# Side-chain requirements of a nanobody designed against an alanine acetyltransferase

The starting design was a 122-residue nanobody, modelled with all three of its complementarity-determining regions (CDRs) against an alanine acetyltransferase from *Dictyobacter vulcani*. All structures and effects described here are computed predictions that have not been verified by experiment.

Target sequence: MNVIETDRLILRHLTTEDGAFLLALMNDPSWLQFIGDNGVRTLEDACTYIVSGPVAMYARVGFGLYLTALKEDHTPIGICGLIKRESLEDVDIGFAFLSQFWSPGYAYESASAVIAHGRQVLGLQRIVANHLTR

Starting nanobody sequence: QVQLQESGGGLVQAGGSLRLSCAASGTIFSDYSTGWYRQAPGKERELVASIFFNGSTNYADSVKGRFTISRDNAKNTVYLQMNSLKPEDTAVYYCAVIDILGFLSSRRQDYWGQGTQVTVSS

Computed backbone of the complex, before any changes:
Amino acid sequence: MNVIETDRLILRHLTTEDGAFLLALMNDPSWLQFIGDNGVRTLEDACTYIVSGPVAMYARVGFGLYLTALKEDHTPIGICGLIKRESLEDVDIGFAFLSQFWSPGYAYESASAVIAHGRQVLGLQRIVANHLTR
Amino acid sequence: QVQLQESGGGLVQAGGSLRLSCAASGTIFSDYSTGWYRQAPGKERELVASIFFNGSTNYADSVKGRFTISRDNAKNTVYLQMNSLKPEDTAVYYCAVIDILGFLSSRRQDYWGQGTQVTVSS
Repeated sequence: MNVIETDRLILRHLTTEDGAFLLALMNDPSWLQFIGDNGVRTLEDACTYIVSGPVAMYARVGFGLYLTALKEDHTPIGICGLIKRESLEDVDIGFAFLSQFWSPGYAYESASAVIAHGRQVLGLQRIVANHLTR
Repeated sequence: QVQLQESGGGLVQAGGSLRLSCAASGTIFSDYSTGWYRQAPGKERELVASIFFNGSTNYADSVKGRFTISRDNAKNTVYLQMNSLKPEDTAVYYCAVIDILGFLSSRRQDYWGQGTQVTVSS
């Protein structure tokens, strides 16, 4: 189910069918360097992460991190979405993309659409997005 | 907020066993995992084992079959049973509570213990 569509992108719920993609993303050298090693090494690990993280958040609050794919051919390129931590009042935006897709502005395009969706569809009054200013 | 206290480290001969404990104060929410990391001198900190809120576990390849992570919810404590210890397991072991989804934002909230030394002699 598509949650958000942009000019070039589709954002949808993650499912365990996305495990191989998420495994590749979380083991991209740039992910390991800038985000860190979360111990996701196998397809089973990636599927456990999906169920325990994003899918659980969709059930709890109605939003979360979405699989971001190219509209033209549905190639997954990253994740982008909203994060509600139980310990924090405000909602954050978060994203990460395979390094080969960093240059064409996909992160900005998807993050902008997620913010608009959060405000207009979900009724969120405040979304923290500090790292989007670059 | 969550504070973590490790215990159970020490000196042990190769082939021996140790059991590490990580006692948590405060609430660990469902969007966190709890795990053990280790750092040997001159090396980067690496994941050893983790356990998610739903009970699923991960292990580094170097420890699979030898180490077991477990959780006692009544005591708010996570354990690492380390068997068949090798000199290369020598490190400071840290307990951590890791924000599963927050690593992608500027407001990531991870909680770390002070660490406990494990030394395995040959």

Residues are numbered sequentially along each chain, without an antibody numbering scheme. In CDR3, Leu101, Phe103 and Leu104 lay against a largely hydrophobic target surface that included Met26, Ile35, Tyr49, Met57 and Leu65. The same loop met a charged patch, where binder Asp99 paired with target Arg85 and binder Arg107 with target Asp92. CDR1 rested on the target loop bearing Glu86 and Ser87, while CDR2 followed the helix bearing Asp45, Thr48 and Ser52.

## 1. Ser56Tyr

Ser56Tyr, in CDR2, was predicted to be beneficial. The serine had only grazed target Thr48, whereas the tyrosine lay against both Thr48 and Val51, suggesting that the ring covered helix surface beyond the reach of a short side chain. This design became the running best.

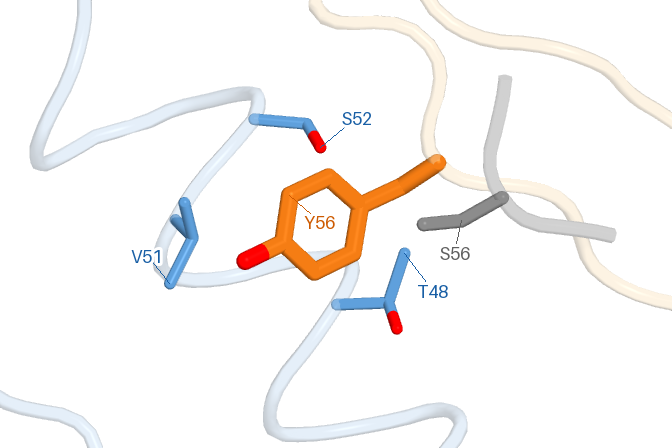
Ser56Tyr beside target Thr48, Val51 and Ser52, with the old side chain in gray, the new one in orange and target residues in blue. Dashes in these pictures mark polar contacts in a single prediction; some don't hold up in repeat predictions, and the text doesn't count them.

## 2. Leu101Pro and Leu104Gly

Together, Leu101Pro and Leu104Gly were predicted to destabilize the complex severely. Binder Leu101 had contacted target Tyr49, Pro54, Met57, Leu65 and Ile83, and binder Leu104 had met target Trp31, Leu65 and Ile79. The variant could not be placed reliably. Lost hydrophobic bulk or an altered CDR3 backbone could have been responsible, and neither substitution could be singled out.

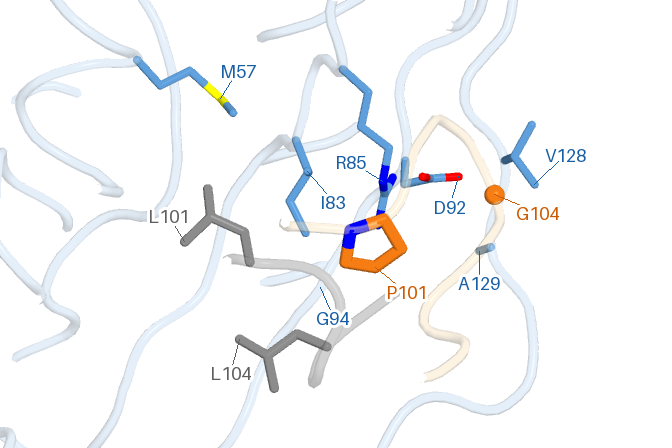
Leu101Pro and Leu104Gly overlaid on the earlier pose, with target Met57, Ile83, Arg85 and Gly94.

## 3. Asp31Ser

Asp31Ser, in CDR1, ranked far worse than the running best. Although close to the like-charged target Glu86, the aspartate had hydrogen-bonded to that residue's backbone and formed a salt bridge with target Arg60. No dependable binding mode emerged with serine, which was probably too short, and lacked the charge, to fill this role.

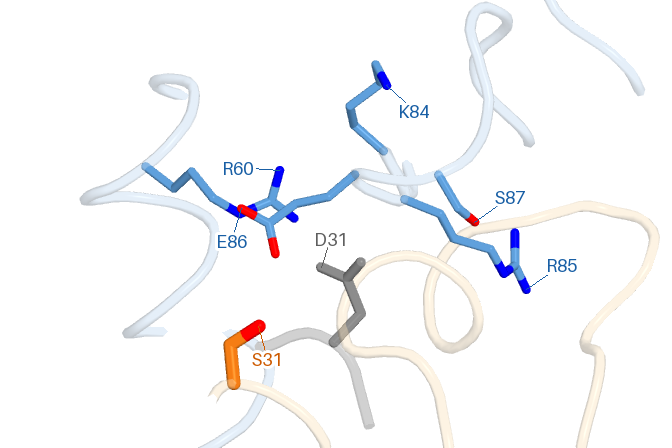
Asp31Ser overlaid on the earlier pose, with target Arg60, Arg85 and Glu86.

## 4. Ser105Asp and Arg107Phe

A large predicted loss followed Ser105Asp with Arg107Phe. Both original residues had engaged target Asp92, the serine by a hydrogen bond and the arginine by a salt bridge. The variant's position was uncertain, but removing a positive charge while adding a negative one plausibly made CDR3 a poor partner for that carboxylate.

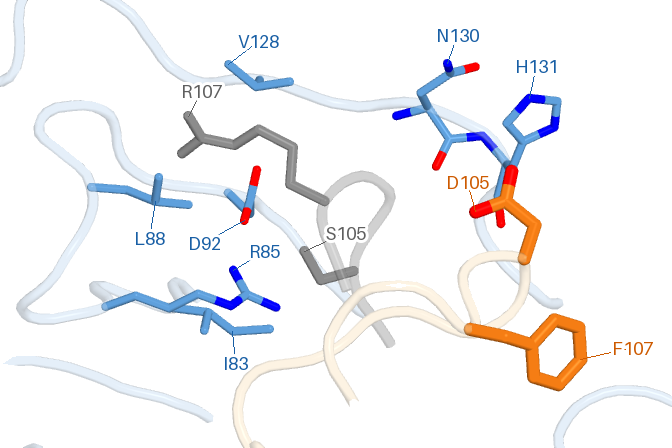
Ser105Asp and Arg107Phe overlaid on the earlier pose, with target Arg85, Leu88, Asp92 and Val128.

## 5. Ile100Ser

Ile100Ser was expected to reduce affinity sharply. The isoleucine had leaned on target Tyr49, and without it the model found no convincing arrangement of the complex. So modest a contact hardly explained the size of the loss; the isoleucine may also have supported the shape of CDR3.

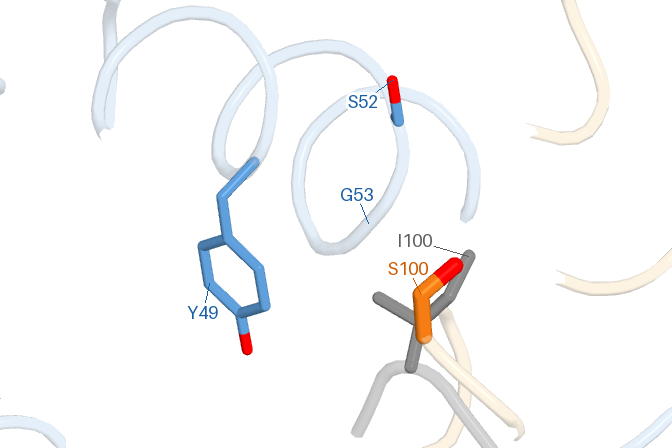
Ile100Ser overlaid on the earlier pose, with target Tyr49, Ser52 and Gly53.

## 6. Gly102Asp and Ser105Asp

Gly102Asp combined with Ser105Asp was predicted to be strongly deleterious. The glycine had only brushed target Arg85, while the serine had hydrogen-bonded to target Arg85 and Asp92. Although carboxylates might seem suited to a nearby arginine, the variant had no well-defined placement. Repulsion from Asp92 or crowding at the former glycine were possible causes, but neither substitution was tested alone.

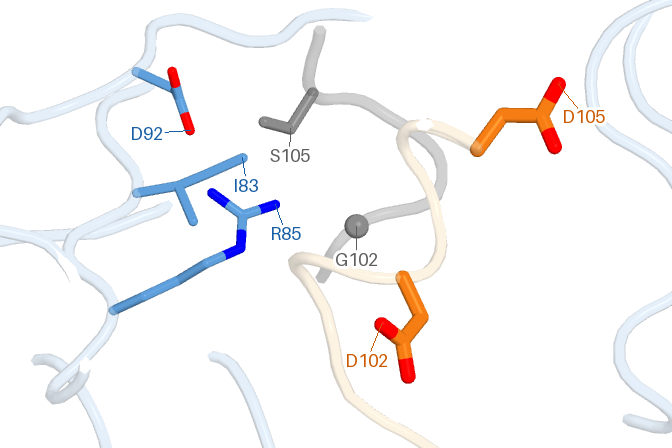
Gly102Asp and Ser105Asp overlaid on the earlier pose, with target Ile83, Arg85 and Asp92.

## 7. Leu101Phe

Leu101Phe was expected to enhance affinity greatly. The phenylalanine kept the leucine's contacts with target Met57, Leu65 and Ile83, exchanged Tyr49 and Pro54 for Gly53, and hydrogen-bonded through its backbone to target Arg85. The larger, flat side chain probably filled this hydrophobic site more completely. The substitution was carried forward in the new running best.

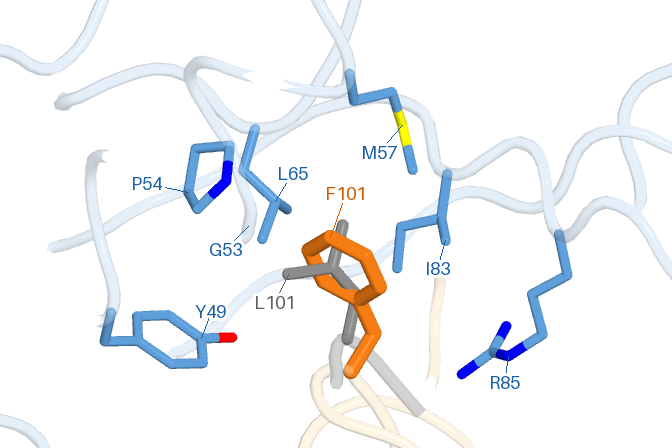
Leu101Phe among target Gly53, Met57, Leu65, Ile83 and Arg85.

## 8. Phe29Asp and Ser33Lys

The CDR1 pair Phe29Asp and Ser33Lys gave a predicted gain. The phenylalanine had rested on target Glu86 and Ser87; the aspartate stayed against Glu86 despite their shared charge and hydrogen-bonded to the Ser87 backbone. The lysine just reached target Asn38, whereas the serine had made no consistent contact. Binder Asp31 also recovered its salt bridge with target Arg60. The credit could not be divided between the substitutions, and both entered the running best.

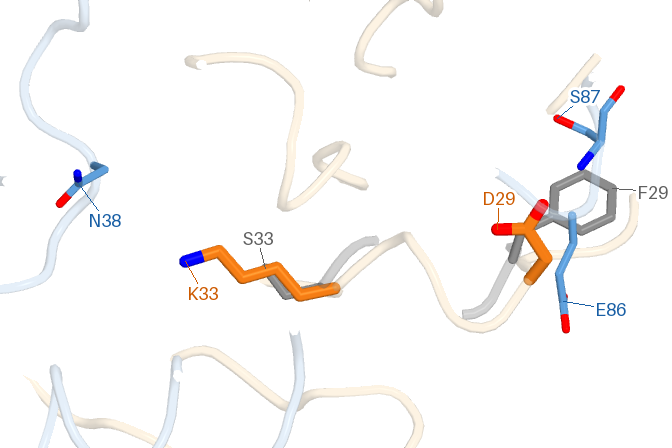
Phe29Asp and Ser33Lys with target Asn38, Glu86 and Ser87.

## 9. Ser105Gly and Arg107Glu

The design carrying Ser105Gly and Arg107Glu ranked worse. The serine's hydrogen bond and the arginine's salt bridge to target Asp92 disappeared, as did the arginine's packing against target Leu88 and Val128. The replacements made only glancing contacts, consistent with a need for hydrogen-bond donors and positive charge in this region.

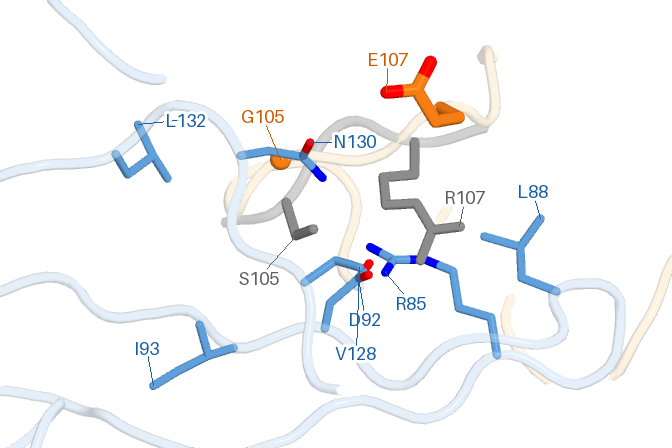
Ser105Gly and Arg107Glu with target Arg85, Leu88, Asp92, Val128 and Asn130.

## 10. Phe101Leu and Phe103Gly

Phe101Leu with Phe103Gly was predicted to destabilize the complex. The leucine retained target Leu65 and Ile83 but gave up Gly53, Met57 and the bond to Arg85. Binder Phe103 had covered target Met26, Ile35 and Tyr49, whereas glycine merely skimmed Ile35. Binder Leu104 picked up target Trp31 and Ile35 while leaving Leu65, which apparently did not make up for the missing rings.

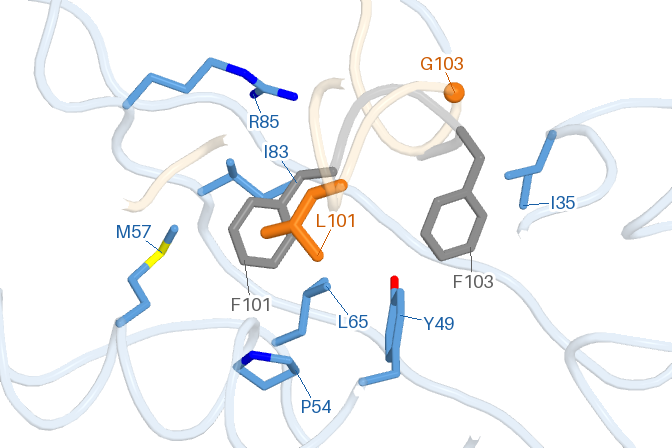
Phe101Leu and Phe103Gly with target Ile35, Tyr49, Met57, Leu65 and Ile83.

## 11. Phe103Ser

Phe103Ser produced a large predicted loss. The serine still touched target Ile35 and formed a main-chain hydrogen bond with it, but no longer reached Met26 or Tyr49. Binder Phe101 also lost its hold on target Gly53 and Arg85, so the ring at position 103 may have helped to seat its neighbour. The contacts did not explain why the preceding double substitution had cost less.

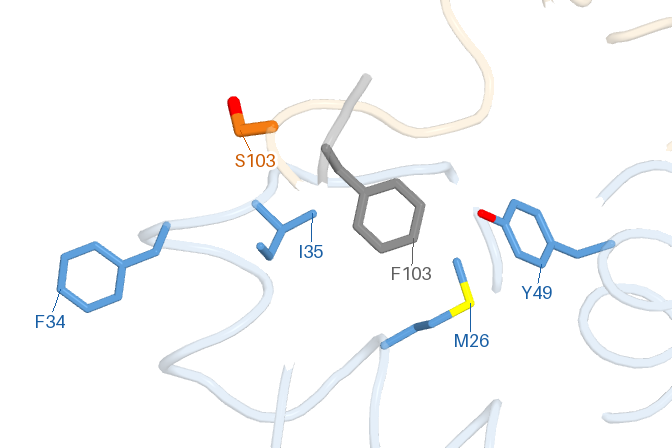
Phe103Ser with target Met26, Phe34, Ile35 and Tyr49.

## 12. Asp29Pro and Ser106Gly

Introducing Asp29Pro and Ser106Gly was predicted to be deleterious. Proline remained against target Glu86 without the hydrogen bond to Ser87, and the salt bridge between binder Asp31 and target Arg60 was lost. Binder position 106 made only marginal contact around target Asn130, before and after. The contacts thus pointed toward CDR1, although added flexibility in CDR3 could not be excluded.

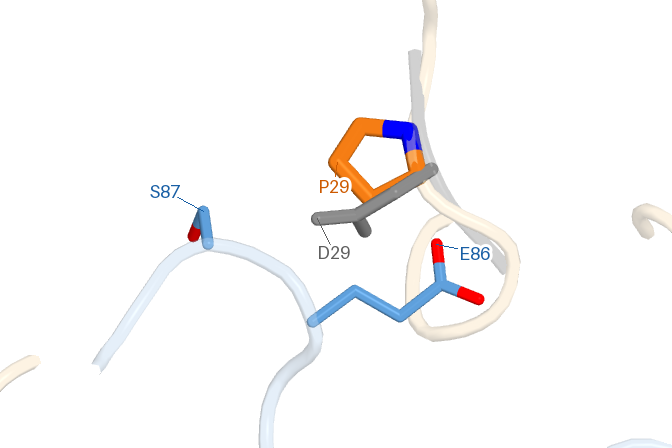
Asp29Pro beside target Glu86 and Ser87.

## 13. Asp29His

Asp29His ranked worse than the running best. Histidine lay against target Glu86 and Ser87, much as the original phenylalanine had, but lacked the aspartate's hydrogen bond to the Ser87 backbone. That bond appeared to be worth more than relief from the neighbouring negative charge.

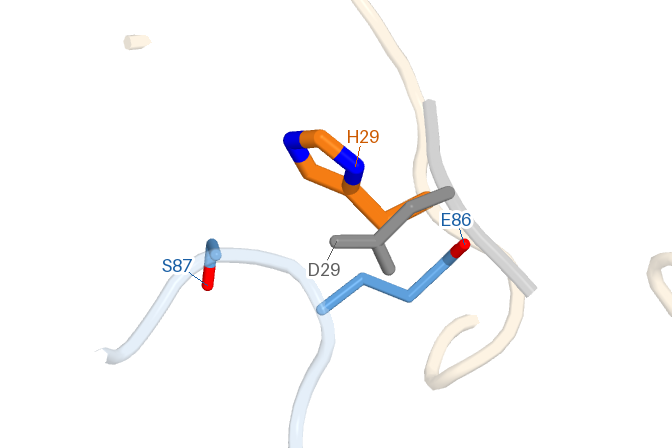
Asp29His beside target Glu86 and Ser87.

## 14. Phe101Leu

On its own, the reversion Phe101Leu was expected to reduce affinity markedly. Leucine touched target Tyr49, Leu65 and Ile83, but lost Gly53, Met57 and the backbone hydrogen bond to Arg85. The result mirrored design 7 and supported a preference for the aromatic ring over hydrophobic character alone.

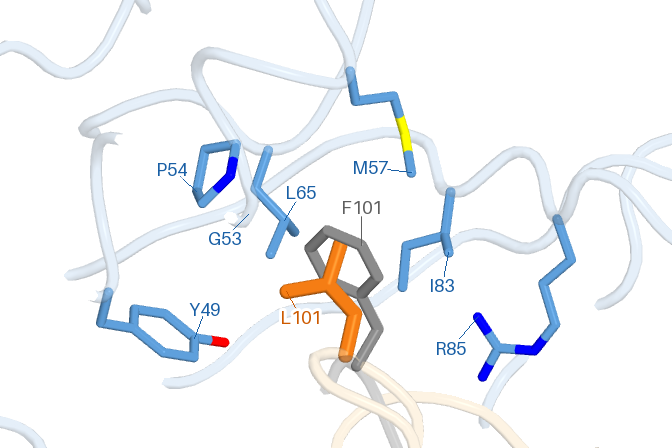
Phe101Leu among target Tyr49, Gly53, Met57, Leu65, Ile83 and Arg85.

## 15. Tyr56Thr

Tyr56Thr led to a predicted loss. Threonine kept the contact with target Thr48 but not with Val51, and binder Phe52, Asn54 and Asn58 each lost some packing along the same helix. Like the original serine, it seemed too short for this site.

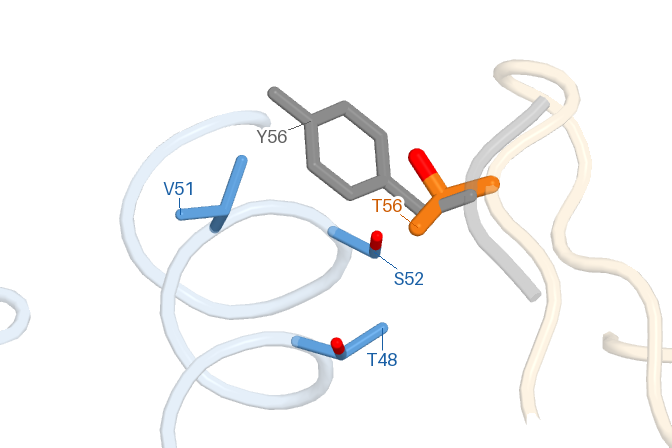
Tyr56Thr beside target Thr48, Val51 and Ser52.

## 16. Arg108Tyr

Arg108Tyr was predicted to destabilize the complex substantially. The arginine had lain against target Leu88 and the like-charged Arg85 while hydrogen-bonding to Ser87; the tyrosine scarcely reached Arg85. Hydrogen bonds from binder Asp29 and Phe101 were lost as well, suggesting that the long, flexible arginine had helped to hold this target loop against both CDR1 and CDR3.

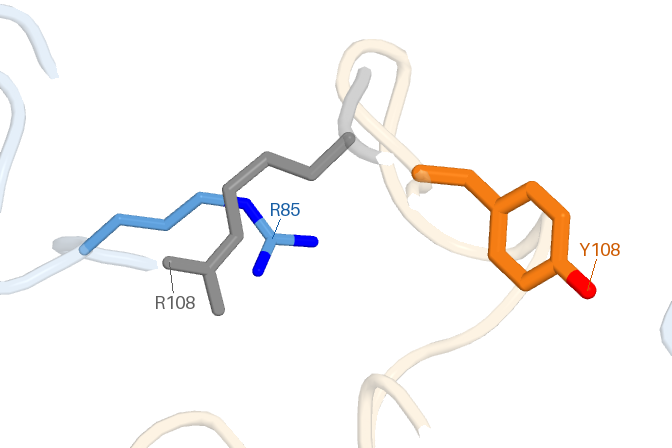
Arg108Tyr beside target Arg85, with the earlier binder overlaid on the new pose.

## 17. Ser30Pro

Ser30Pro was predicted to be neutral. The serine's backbone and side-chain hydrogen bonds to target Glu86 gave way to simple packing against that residue. Either the bonds contributed little or the rigidity of proline offset their loss. The running best was left unchanged.

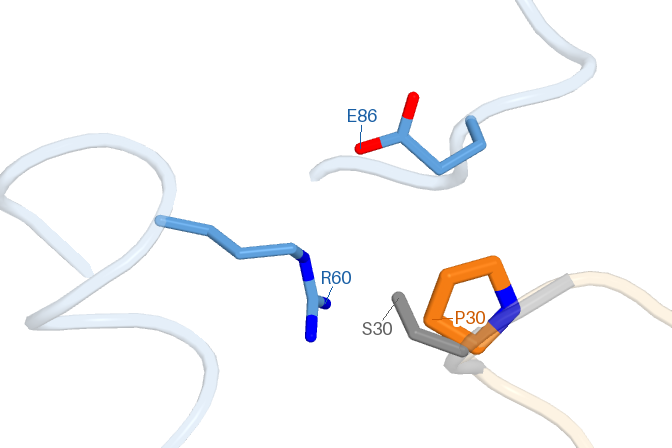
Ser30Pro with target Arg60 and Glu86.

## The final design and the preferences of the target

The best design overall was design 8, which carried Phe29Asp, Ser33Lys, Ser56Tyr and Leu101Phe. It ranked far better than the starting nanobody, and its interface was predicted with confidence.

Final nanobody sequence: QVQLQESGGGLVQAGGSLRLSCAASGTIDSDYKTGWYRQAPGKERELVASIFFNGYTNYADSVKGRFTISRDNAKNTVYLQMNSLKPEDTAVYYCAVIDIFGFLSSRRQDYWGQGTQVTVSS

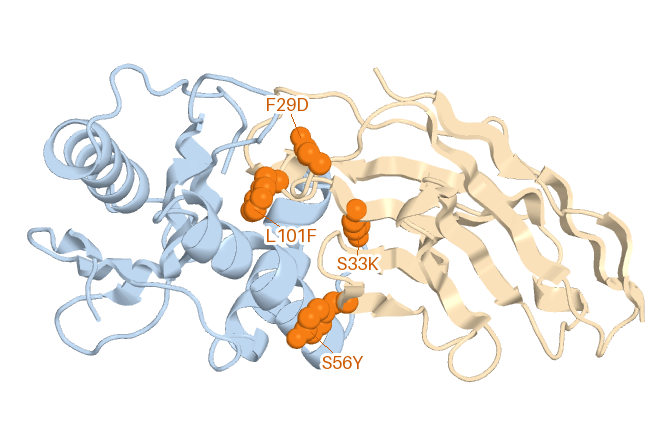
The whole final complex, with the target in pale blue, the binder in pale orange and side chains that differ from the start as orange spheres.

The predictions favored a hydrophobic CDR3 core, with phenylalanine at binder position 101 against target Met57, Leu65 and Ile83, phenylalanine at 103 over target Met26, Ile35 and Tyr49, and isoleucine at 100. Binder Leu104 belonged to this core, and binder Ser105 and Arg107 complemented target Asp92, although these three were changed only in paired substitutions. Along the target loop from Arg85 to Leu88, the preferred binder residues were arginine at 108 and aspartate at 29 and 31, each making polar bonds despite a nearby like charge. Tyrosine at binder position 56 suited the target helix at Thr48 and Val51. Binder position 30 tolerated proline, and the separate value of binder Lys33 remained unknown.

The predictions disfavored smaller side chains in the CDR3 core or at position 56, paired substitutions that brought acidic residues near target Asp92, and the replacement of charged binder residues that were hydrogen-bonded to the target loop.